# Shaping a nanobody against a phage replisome organizer domain

A glutamate on one of the target's helices draws in a cluster of polar groups from the nanobody modelled against it. The target is a phage replisome organizer N-terminal domain-containing protein from Phascolarctobacterium. All structures and binding effects here are computed predictions, not laboratory measurements.

Target sequence: MKDEKIHLVLHPDFFKQLKVKKMLRLPYGDKYLVIYIKMMLLAGKNDGYLKYDCKQEEFVEYLSLDLDESTNMVAEVLTFLLTNELAETHGKTAYLNGATYIGDNICSKETENKQ

Starting nanobody: QVQLQESGGGLVQAGGSLRLSCAASGSTGPIYRMGWYRQAPGKEREFVAGITRSLITNYADSVKGRFTISRDNAKNTVYLQMNSLKPEDTAVYYCAVYQIGVSPSSGSDDLLQEYWGQGTQVTVSS

Modelled complex:
């Protein structure tokens, strides 16, 4: 089984986004940001989607286990993302807007350019 | 399905105070965010204040220092204490609540569930 590694890319202007600034001004805003980054890292394994084969009421519990964060904090962060257009729902899934991913073989430009 | 009942609006003179309440019933799971929005005649609905289940608050700049949002998680009720009221605060005030990952009774399959109250009129005379 091949182990594919995906890397999250944060643009130099990431912290200049108004919605990220809004997040960081919240009490515990630094914790919100850590959880947001964890979500983006996790979603990279599924093309930017957070998805579970589970009942809808189990979604937050499964996500909190993957992130190793409390269910209450995960739900609150996800609600912030969805209500501030940093994420959007597609049925029982959440898509994280604006995240960019690249493959592990970036240093081998000949291989990457042929794809 | 979540049902919202708002109360506490009315007529008040400038400089006065009002306290709005919004009770959510019919929920089968946690309500992770509750908030207040307002809409003045001829204007778009605008955000006023929000509060999370962990009691993390945020406010529109126009109401900071004058309005205080709070919630009682045991009663699923959100409150808005409005002090130093101005004529420009005149609007219909709407309660909104948000759930994520709760099985809705209405058959919606979206991960985010959003519920709105019918609104309560606040009128501030000069």
């Amino acid at each position: 089984m091949k182990d594919e590694k995906i890397h999250l890319v944060l643009h130099p202007d990431f912290f200049k986004q108004l919605k990220v600034k809004k997040m960081l001004r919240l009490p515990y805003g630094d914790k919100y940001l850590v959880i947001y980054i964890k979500m983006m890292l996790l979603a990279g394994k599924n093309d930017g989607y957070l998805k579970y084969d589970c009942k809808q009421e189990e979604f937050v519990e499964y996500l909190s286990l993957d992130l190793d964060e409390s269910t209450n904090m995960v739900a609150e962060v996800l609600t912030f993302l969805l209500t501030n257009e940093l994420a959007e729902t597609h049925g029982k899934t959440a898509y994280l807007n604006g995240a960019t991913y690249i493959g592990d073989n970036i240093c081998s430009k000949e291989t990457e350019n042929k794809q | 399905q979540v049902q919202l009942q708002e109360s506490g609006g009315g007529l008040v003179q400038a400089g006065g105070s009002l306290r709005l309440s919004c009770a959510a019933s019919g929920s089968t799971g946690p309500i992770y965010r509750m908030g207040w929005y307002r809409q003045a005649p001829g204007k778009e609905r605008e955000f006023v204040a929000g509060i999370t289940r962990s009691l993390i608050t945020n406010y529109a700049d126009s109401v900071k220092g004058r309005f205080t949002i709070s919630r009682d998680n045991a009663k699923n009720t959100v409150y808005l204490q409005m002090n130093s009221l101005k004529p420009e605060d005149t609007a219909v005030y709407y309660c909104a609540v948000y759930q994520i990952g709760v099985s809705p009774s209405s058959g919606s399959d979206d991960l985010l569930q959003e519920y709105w109250g019918q609104g309560t009129q606040v009128t501030v005379s000069s």

Numbering runs sequentially along each chain, without an antibody numbering scheme. The glutamate is target Glu76, met by Thr52, Arg53 and Ser54 in the binder's CDR2 loop. Binder Ile56 and Asn58 rest on a target loop around Leu26. CDR1 touches target Ala75 and Thr79, while the long CDR3 reaches across to target Gln56, Phe59 and Gly91.

Every swap is in the binder. Each mutant is built on and compared with the working design, the best so far, which is initially the starting nanobody.

## CDR3 beside target Gln56

With G101Y/D109Y in place, the binder is predicted to fall far short of the working design. Both original CDR3 residues only graze the target, Gly101 at Gln56 and Glu57, and Asp109 at Gln56, Gly91 and Lys92. The mutant has no reliable docked position. Two large rings may crowd the interface, or the loop may need glycine's flexibility, but the swaps cannot be judged separately.

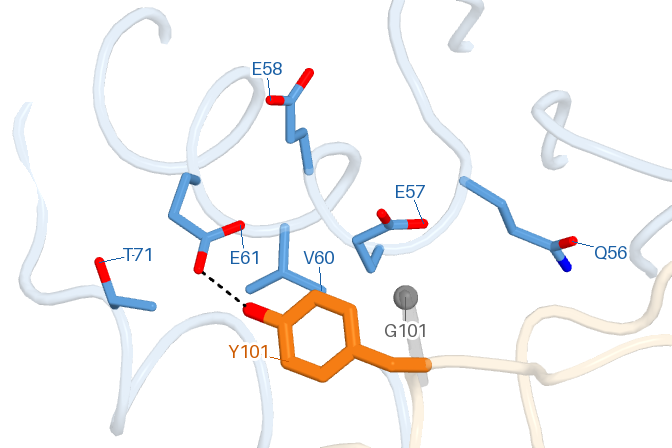
G101Y near target Gln56, Glu57 and Val60, with the old side chain gray, the new one orange and target residues blue. The close-ups each come from a single predicted structure, whose polar contacts are dashed; only those that persist from model to model count as bonds in the text.

The V102M mutant is predicted to bind about as well as the working design. Valine and methionine both hydrogen-bond to target Gln56 through their backbone, which probably explains why a longer side chain matters so little.

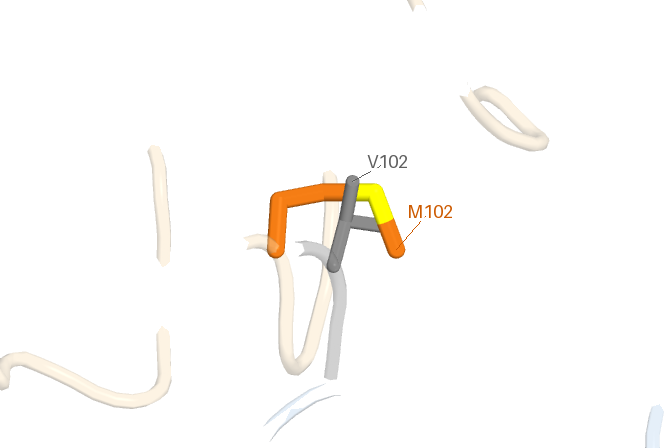
V102M, with no target residue close enough to be drawn.

## The helix carrying target Glu76

Per the model, binding after S54K/I100V stays roughly level. Ser54 hydrogen-bonds to target Glu76, whereas lysine lies against Asn72 without forming a salt bridge to the glutamate. In CDR3, Ile100 covers target Leu78 and Thr79, and the smaller valine covers Ala75 and Leu78. Binder Pro104 gains contact with target Gln56, while binder Arg33 and Ile56 lose target Thr79 and Leu26, respectively. Gains and losses may balance.

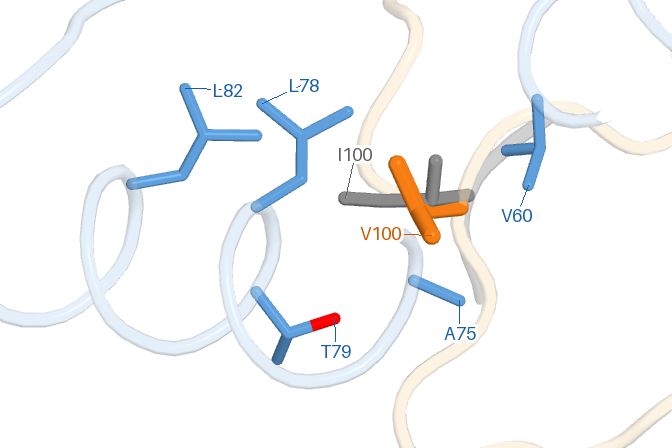
I100V among target Val60, Ala75, Leu78, Thr79 and Leu82.

The R33I mutant is expected to hold the target about as tightly as the working design. Either side chain at this CDR1 position rests on target Thr79, suggesting that the contact needs no positive charge. The binder's Ile56 loses target Leu26 and its Val102 loses the bond to target Gln56, at no evident cost.

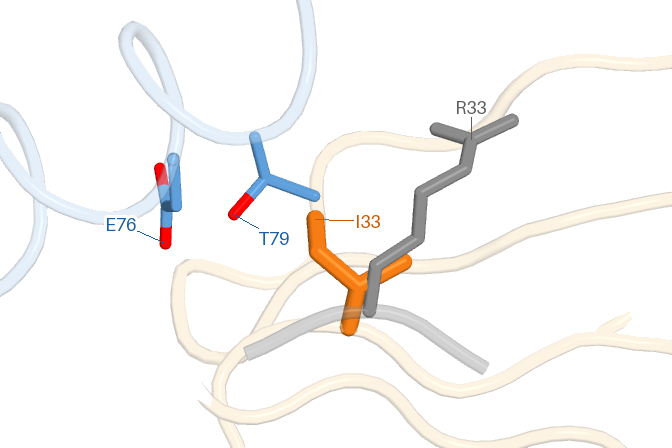
R33I beside target Glu76 and Thr79.

The predicted effect of R53Y/D109S on binding is neutral. Arg53 hydrogen-bonds to target Asn72 and has a backbone bond with Glu76, while tyrosine simply leans on Asn72. Ser109 stays as peripheral as the aspartate, and binder Asp110 gains a hydrogen bond to target Thr89. The new contacts may make up for the lost bonds.

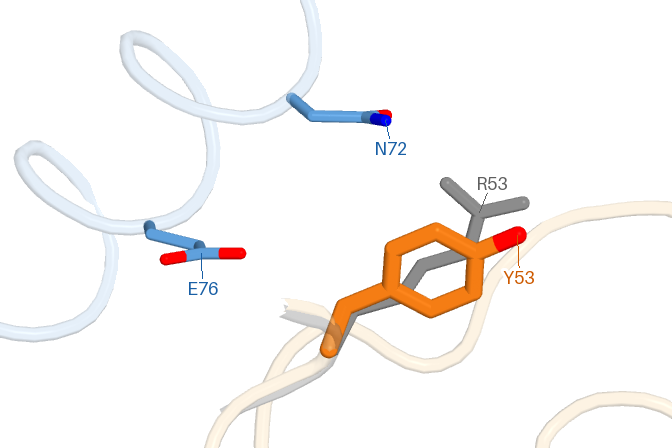
R53Y beside target Asn72 and Glu76.

## CDR3 at the target's strands

Were the binder to take on D110H, the model would expect little change in binding. Histidine keeps aspartate's backbone hydrogen bond with target Gln56 and adds a bond to Thr89. Meanwhile binder Thr52 loses its bond to target Glu76, and binder Ile56 slips off target Leu26. A negative charge seems dispensable at position 110.

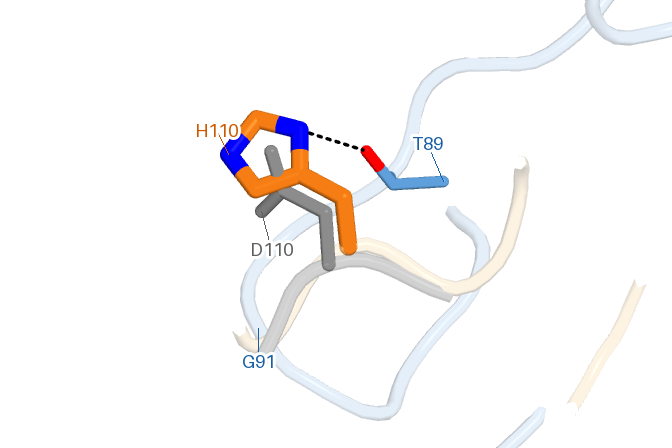
D110H beside target Thr89 and Gly91.

With L111H in place, the binder appears in the model to be far weaker than the working design. Leu111 nestles against target Phe59 and Thr93 and pairs its backbone with that of Gly91. The histidine mutant cannot be placed with confidence. This single swap suggests that a flat, polar ring is a poor substitute for leucine's branched hydrocarbon in this niche.

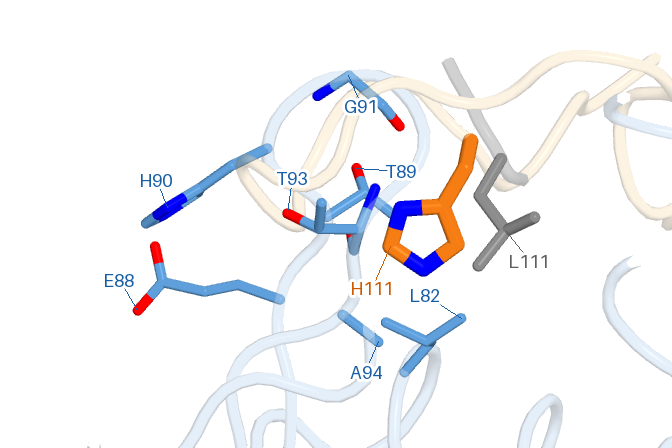
L111H laid onto the earlier design's pose, near target Leu82, Thr89, Gly91 and Thr93.

When R53S/L111Y is compared with the working design, its predicted binding is far worse. No trustworthy pose emerges to preserve Arg53's bonds to target Asn72 and Glu76, or Leu111's fit against target Phe59 and Thr93. Given the histidine result, an oversized ring at position 111 is a plausible cause, although the short serine may contribute.

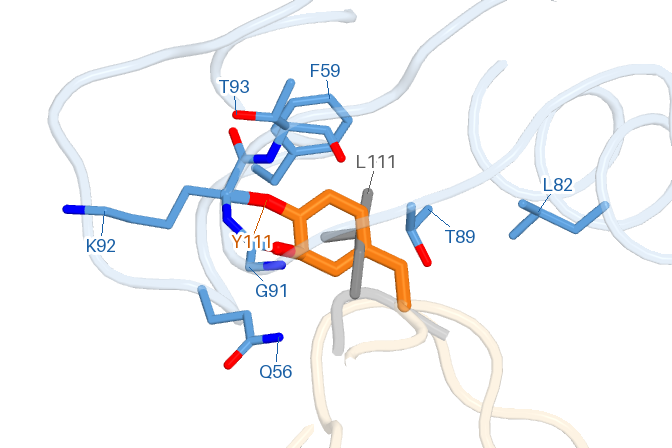
L111Y near target Phe59, Leu82, Thr89, Gly91 and Thr93.

Per the model, binding after S54Y/L111Q drops steeply. The swaps remove the serine hydroxyl facing target Glu76 and put a polar amide where leucine meets target Phe59, and the docking becomes uncertain. Tyr54 could share the blame, but every replacement of Leu111 is more polar and accompanies a large predicted loss. That points to a need for a well-fitting nonpolar side chain.

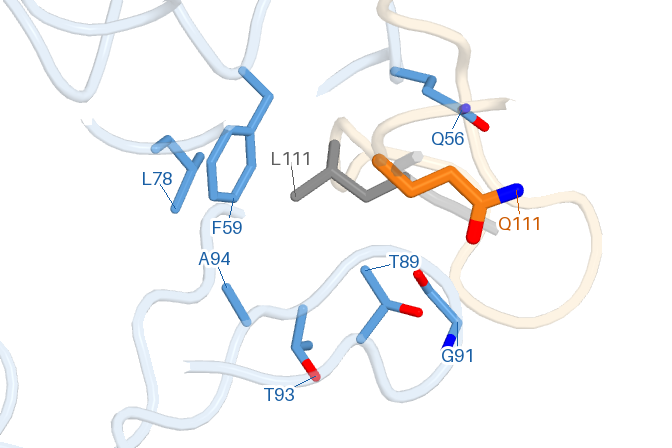
L111Q laid onto the earlier design's pose, near target Phe59, Leu78, Thr89 and Thr93.

## CDR3 between target Leu78 and Glu57

The I100N/S103A mutant is expected to bind far less tightly than the working design. Ile100 lies on target Leu78 and Thr79, while Ser103 only brushes target Glu57. The mutant finds no convincing pose. Since valine is tolerated at position 100 in another pair, burying a polar amide there is the likelier problem, though the alanine is never tested alone.

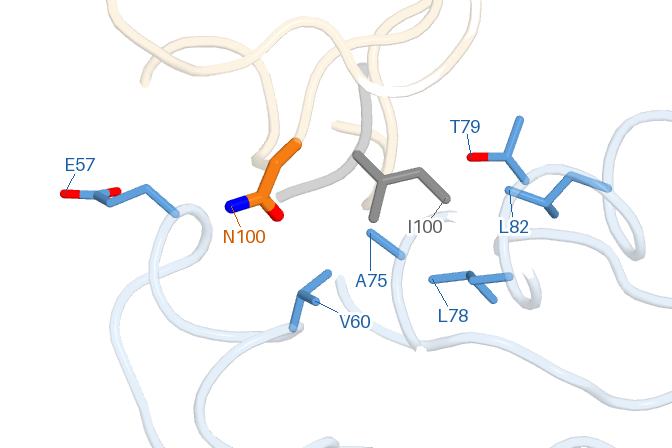
I100N among target Val60, Ala75, Leu78, Thr79 and Leu82.

The computed effect of V102P on binding is a clear reduction. Val102's backbone bonds with target Gln56, and with proline the binder has no dependable placement. Proline lacks a backbone NH and restricts the chain's shape. As methionine is accepted here, this position probably depends more on its backbone than on its side chain.

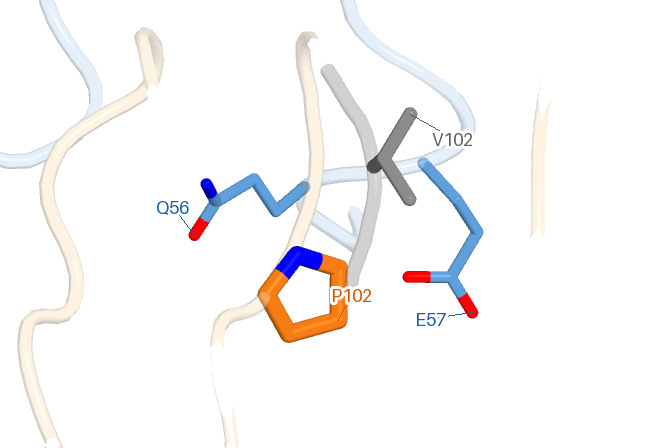
V102P laid onto the earlier design's pose, beside target Gln56 and Glu57.

## CDR2 along the target's Leu26 loop

Were the binder to take on T57P/P104S, the predicted result would be better binding. In CDR2, Thr57 skims target Leu26 and Pro27, and proline skims only Pro27. In CDR3, Pro104 grazes target Gln56, and serine makes no lasting contact. Binder Thr52 and Ser54 even lose their hydrogen bonds to target Glu76, so the contacts do not explain the gain. Stiffening CDR2 or relaxing CDR3 might help, but neither is isolated. Both swaps enter the working design.

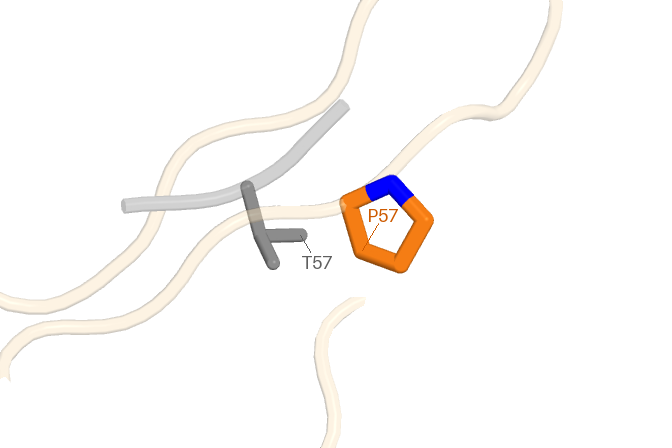
T57P, with no target residue near enough to be drawn.

With N58D in place, the binder is predicted to outbind the new working design. Aspartate keeps asparagine's contact with target Leu26 and adds a salt bridge to target Lys22. The side chains are nearly identical in size, so the added charge is the likely benefit. Nearby, binder Thr52 regains its bond to target Glu76, and binder Arg53 and Ser54 bond to target Asn72. The working design now carries T57P/N58D/P104S.

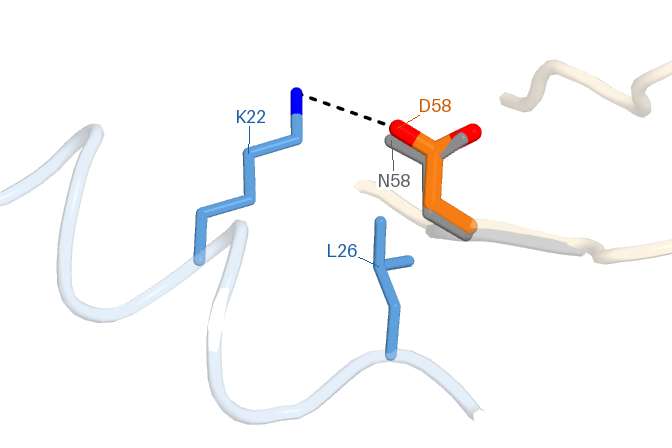
N58D beside target Lys22 and Leu26, with the old binder laid onto the new pose.

## The edges of the CDR3 and CDR2 footprints

Set against this working design, D110E is judged about equivalent in predicted binding. Asp110 now bonds to target Gln56 and Thr89. The longer glutamate keeps both bonds and reaches the backbone of target Gly91, but loses close packing on Thr89. Binder Val102 also loses its bond to target Gln56, and binder Arg33 approaches the like-charged target Lys22, perhaps cancelling any benefit.

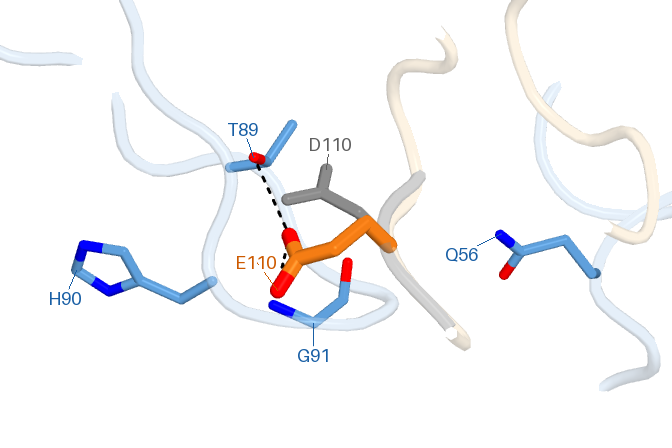
D110E beside target Gln56, Thr89 and Gly91.

Per the model, binding after Q113L declines. Gln113 in CDR3 only just reaches target Gln56, and leucine has no consistent target contact. The backbone bond from binder Val102 to target Gln56 disappears too, so the glutamine may help hold the loop in shape.

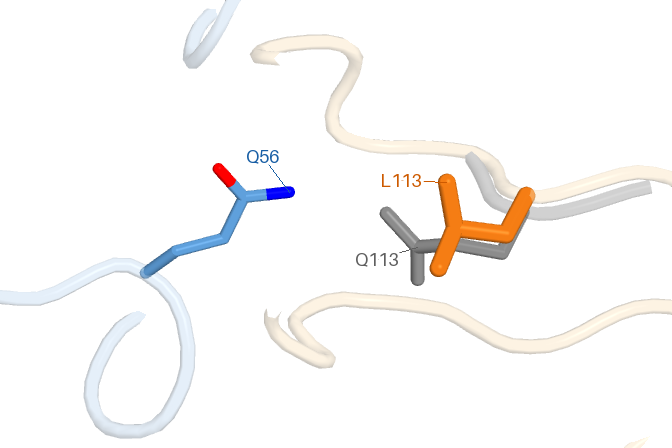
Q113L near target Gln56.

The D58R/D110Q mutant is expected to bind much more weakly than the working design. Arg58 still touches target Leu26, but the salt bridge to target Lys22 is gone. Gln110 retains the bonds to target Gln56 and Thr89, though not the packing on Thr89. Because position 110 accepts histidine and glutamate, the charge reversal near the lysine is the stronger suspect.

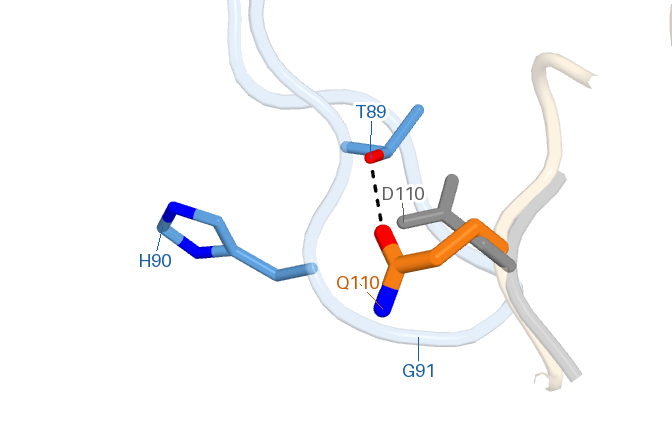
D110Q beside target Thr89, His90 and Gly91.

The predicted effect of D109T is a loss of binding. Where aspartate hardly meets the target, threonine gains a backbone-to-backbone bond with target Lys92. However, binder Gly101 loses a similar bond with target Glu57. Serine is tolerated here in an earlier pair, so threonine's branching, more than the missing charge, may be shifting the loop.

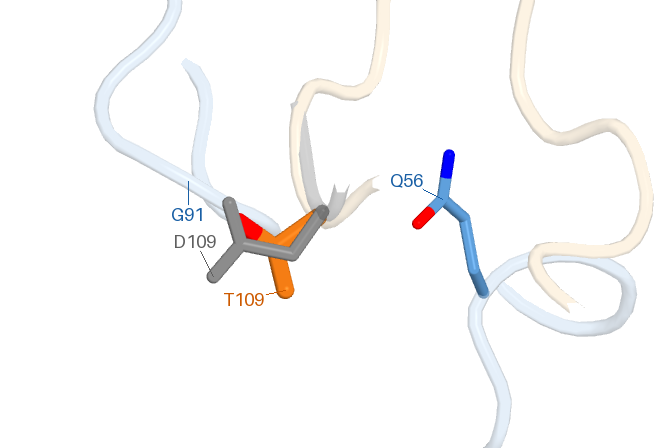
D109T near target Gln56 and Gly91.

Were the binder to take on R53G/I56L, the model would expect a large loss of binding. Gly53 gives up arginine's bonds to target Asn72 and Glu76. Binder Leu56 keeps isoleucine's contacts with target Pro27 and Tyr28 but trades Leu26 for target Tyr32. Binder Thr52 and Ser54 lose bonds to target Glu76 and Asn72, respectively, and binder Tyr98 leaves target Thr79. A flexible glycine may loosen CDR2, though the leucine could also be responsible.

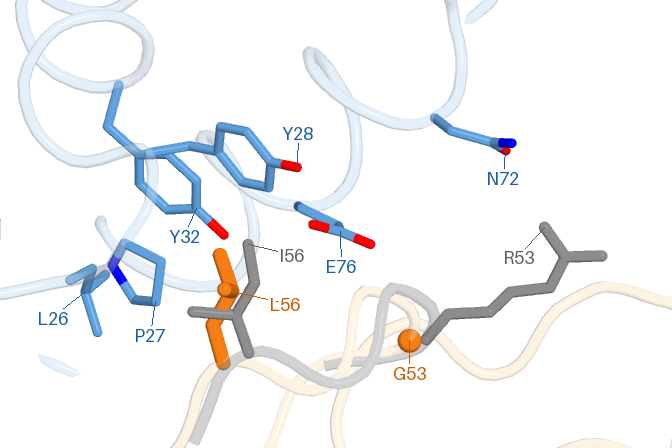
R53G and I56L near target Leu26, Pro27, Tyr28, Tyr32, Asn72 and Glu76.

## What this target wants from a binder

The best design overall carries T57P/N58D/P104S. It is predicted to bind far better than the starting nanobody, and its modelled interface is moderately confident.

Final nanobody: QVQLQESGGGLVQAGGSLRLSCAASGSTGPIYRMGWYRQAPGKEREFVAGITRSLIPDYADSVKGRFTISRDNAKNTVYLQMNSLKPEDTAVYYCAVYQIGVSSSSGSDDLLQEYWGQGTQVTVSS

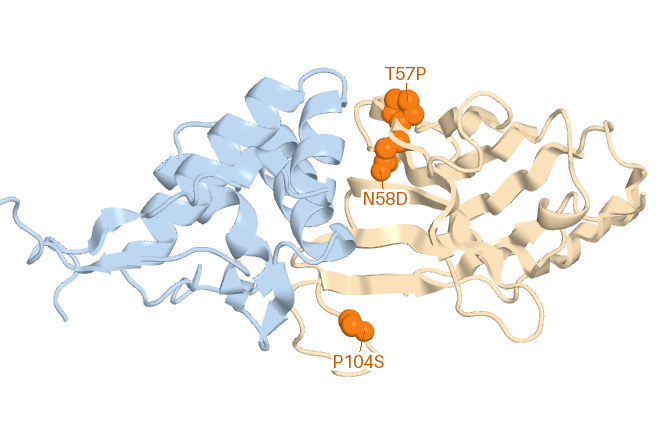
The final complex, with the target pale blue, the binder pale orange and side chains that differ from the start as orange spheres.

The predictions favor a nonpolar grip from CDR3: leucine at binder position 111 against target Phe59, and isoleucine or valine at 100 against target Leu78. They also favor a free backbone at binder position 102 and a glycine at 101, which in the final model bond to target Gln56 and Glu57.

In CDR2, they favor aspartate at 58 facing target Lys22. Thr52, Arg53 and Ser54 supply hydrogen bonds around target Asn72 and Glu76, although 53 and 54 accept some replacements, and binder Ile56 covers the target's Leu26 loop. Pro57 and Ser104 are supported only as a pair. Binder positions 33 and 110 appear more forgiving.

The predictions argue against polar or aromatic replacements at 111, proline at 102, threonine at 109 and leucine at 113. With less certainty, because these swaps come in pairs, they also discourage a positive charge at 58, asparagine at 100, glycine at 53 and tyrosines at 101 and 109.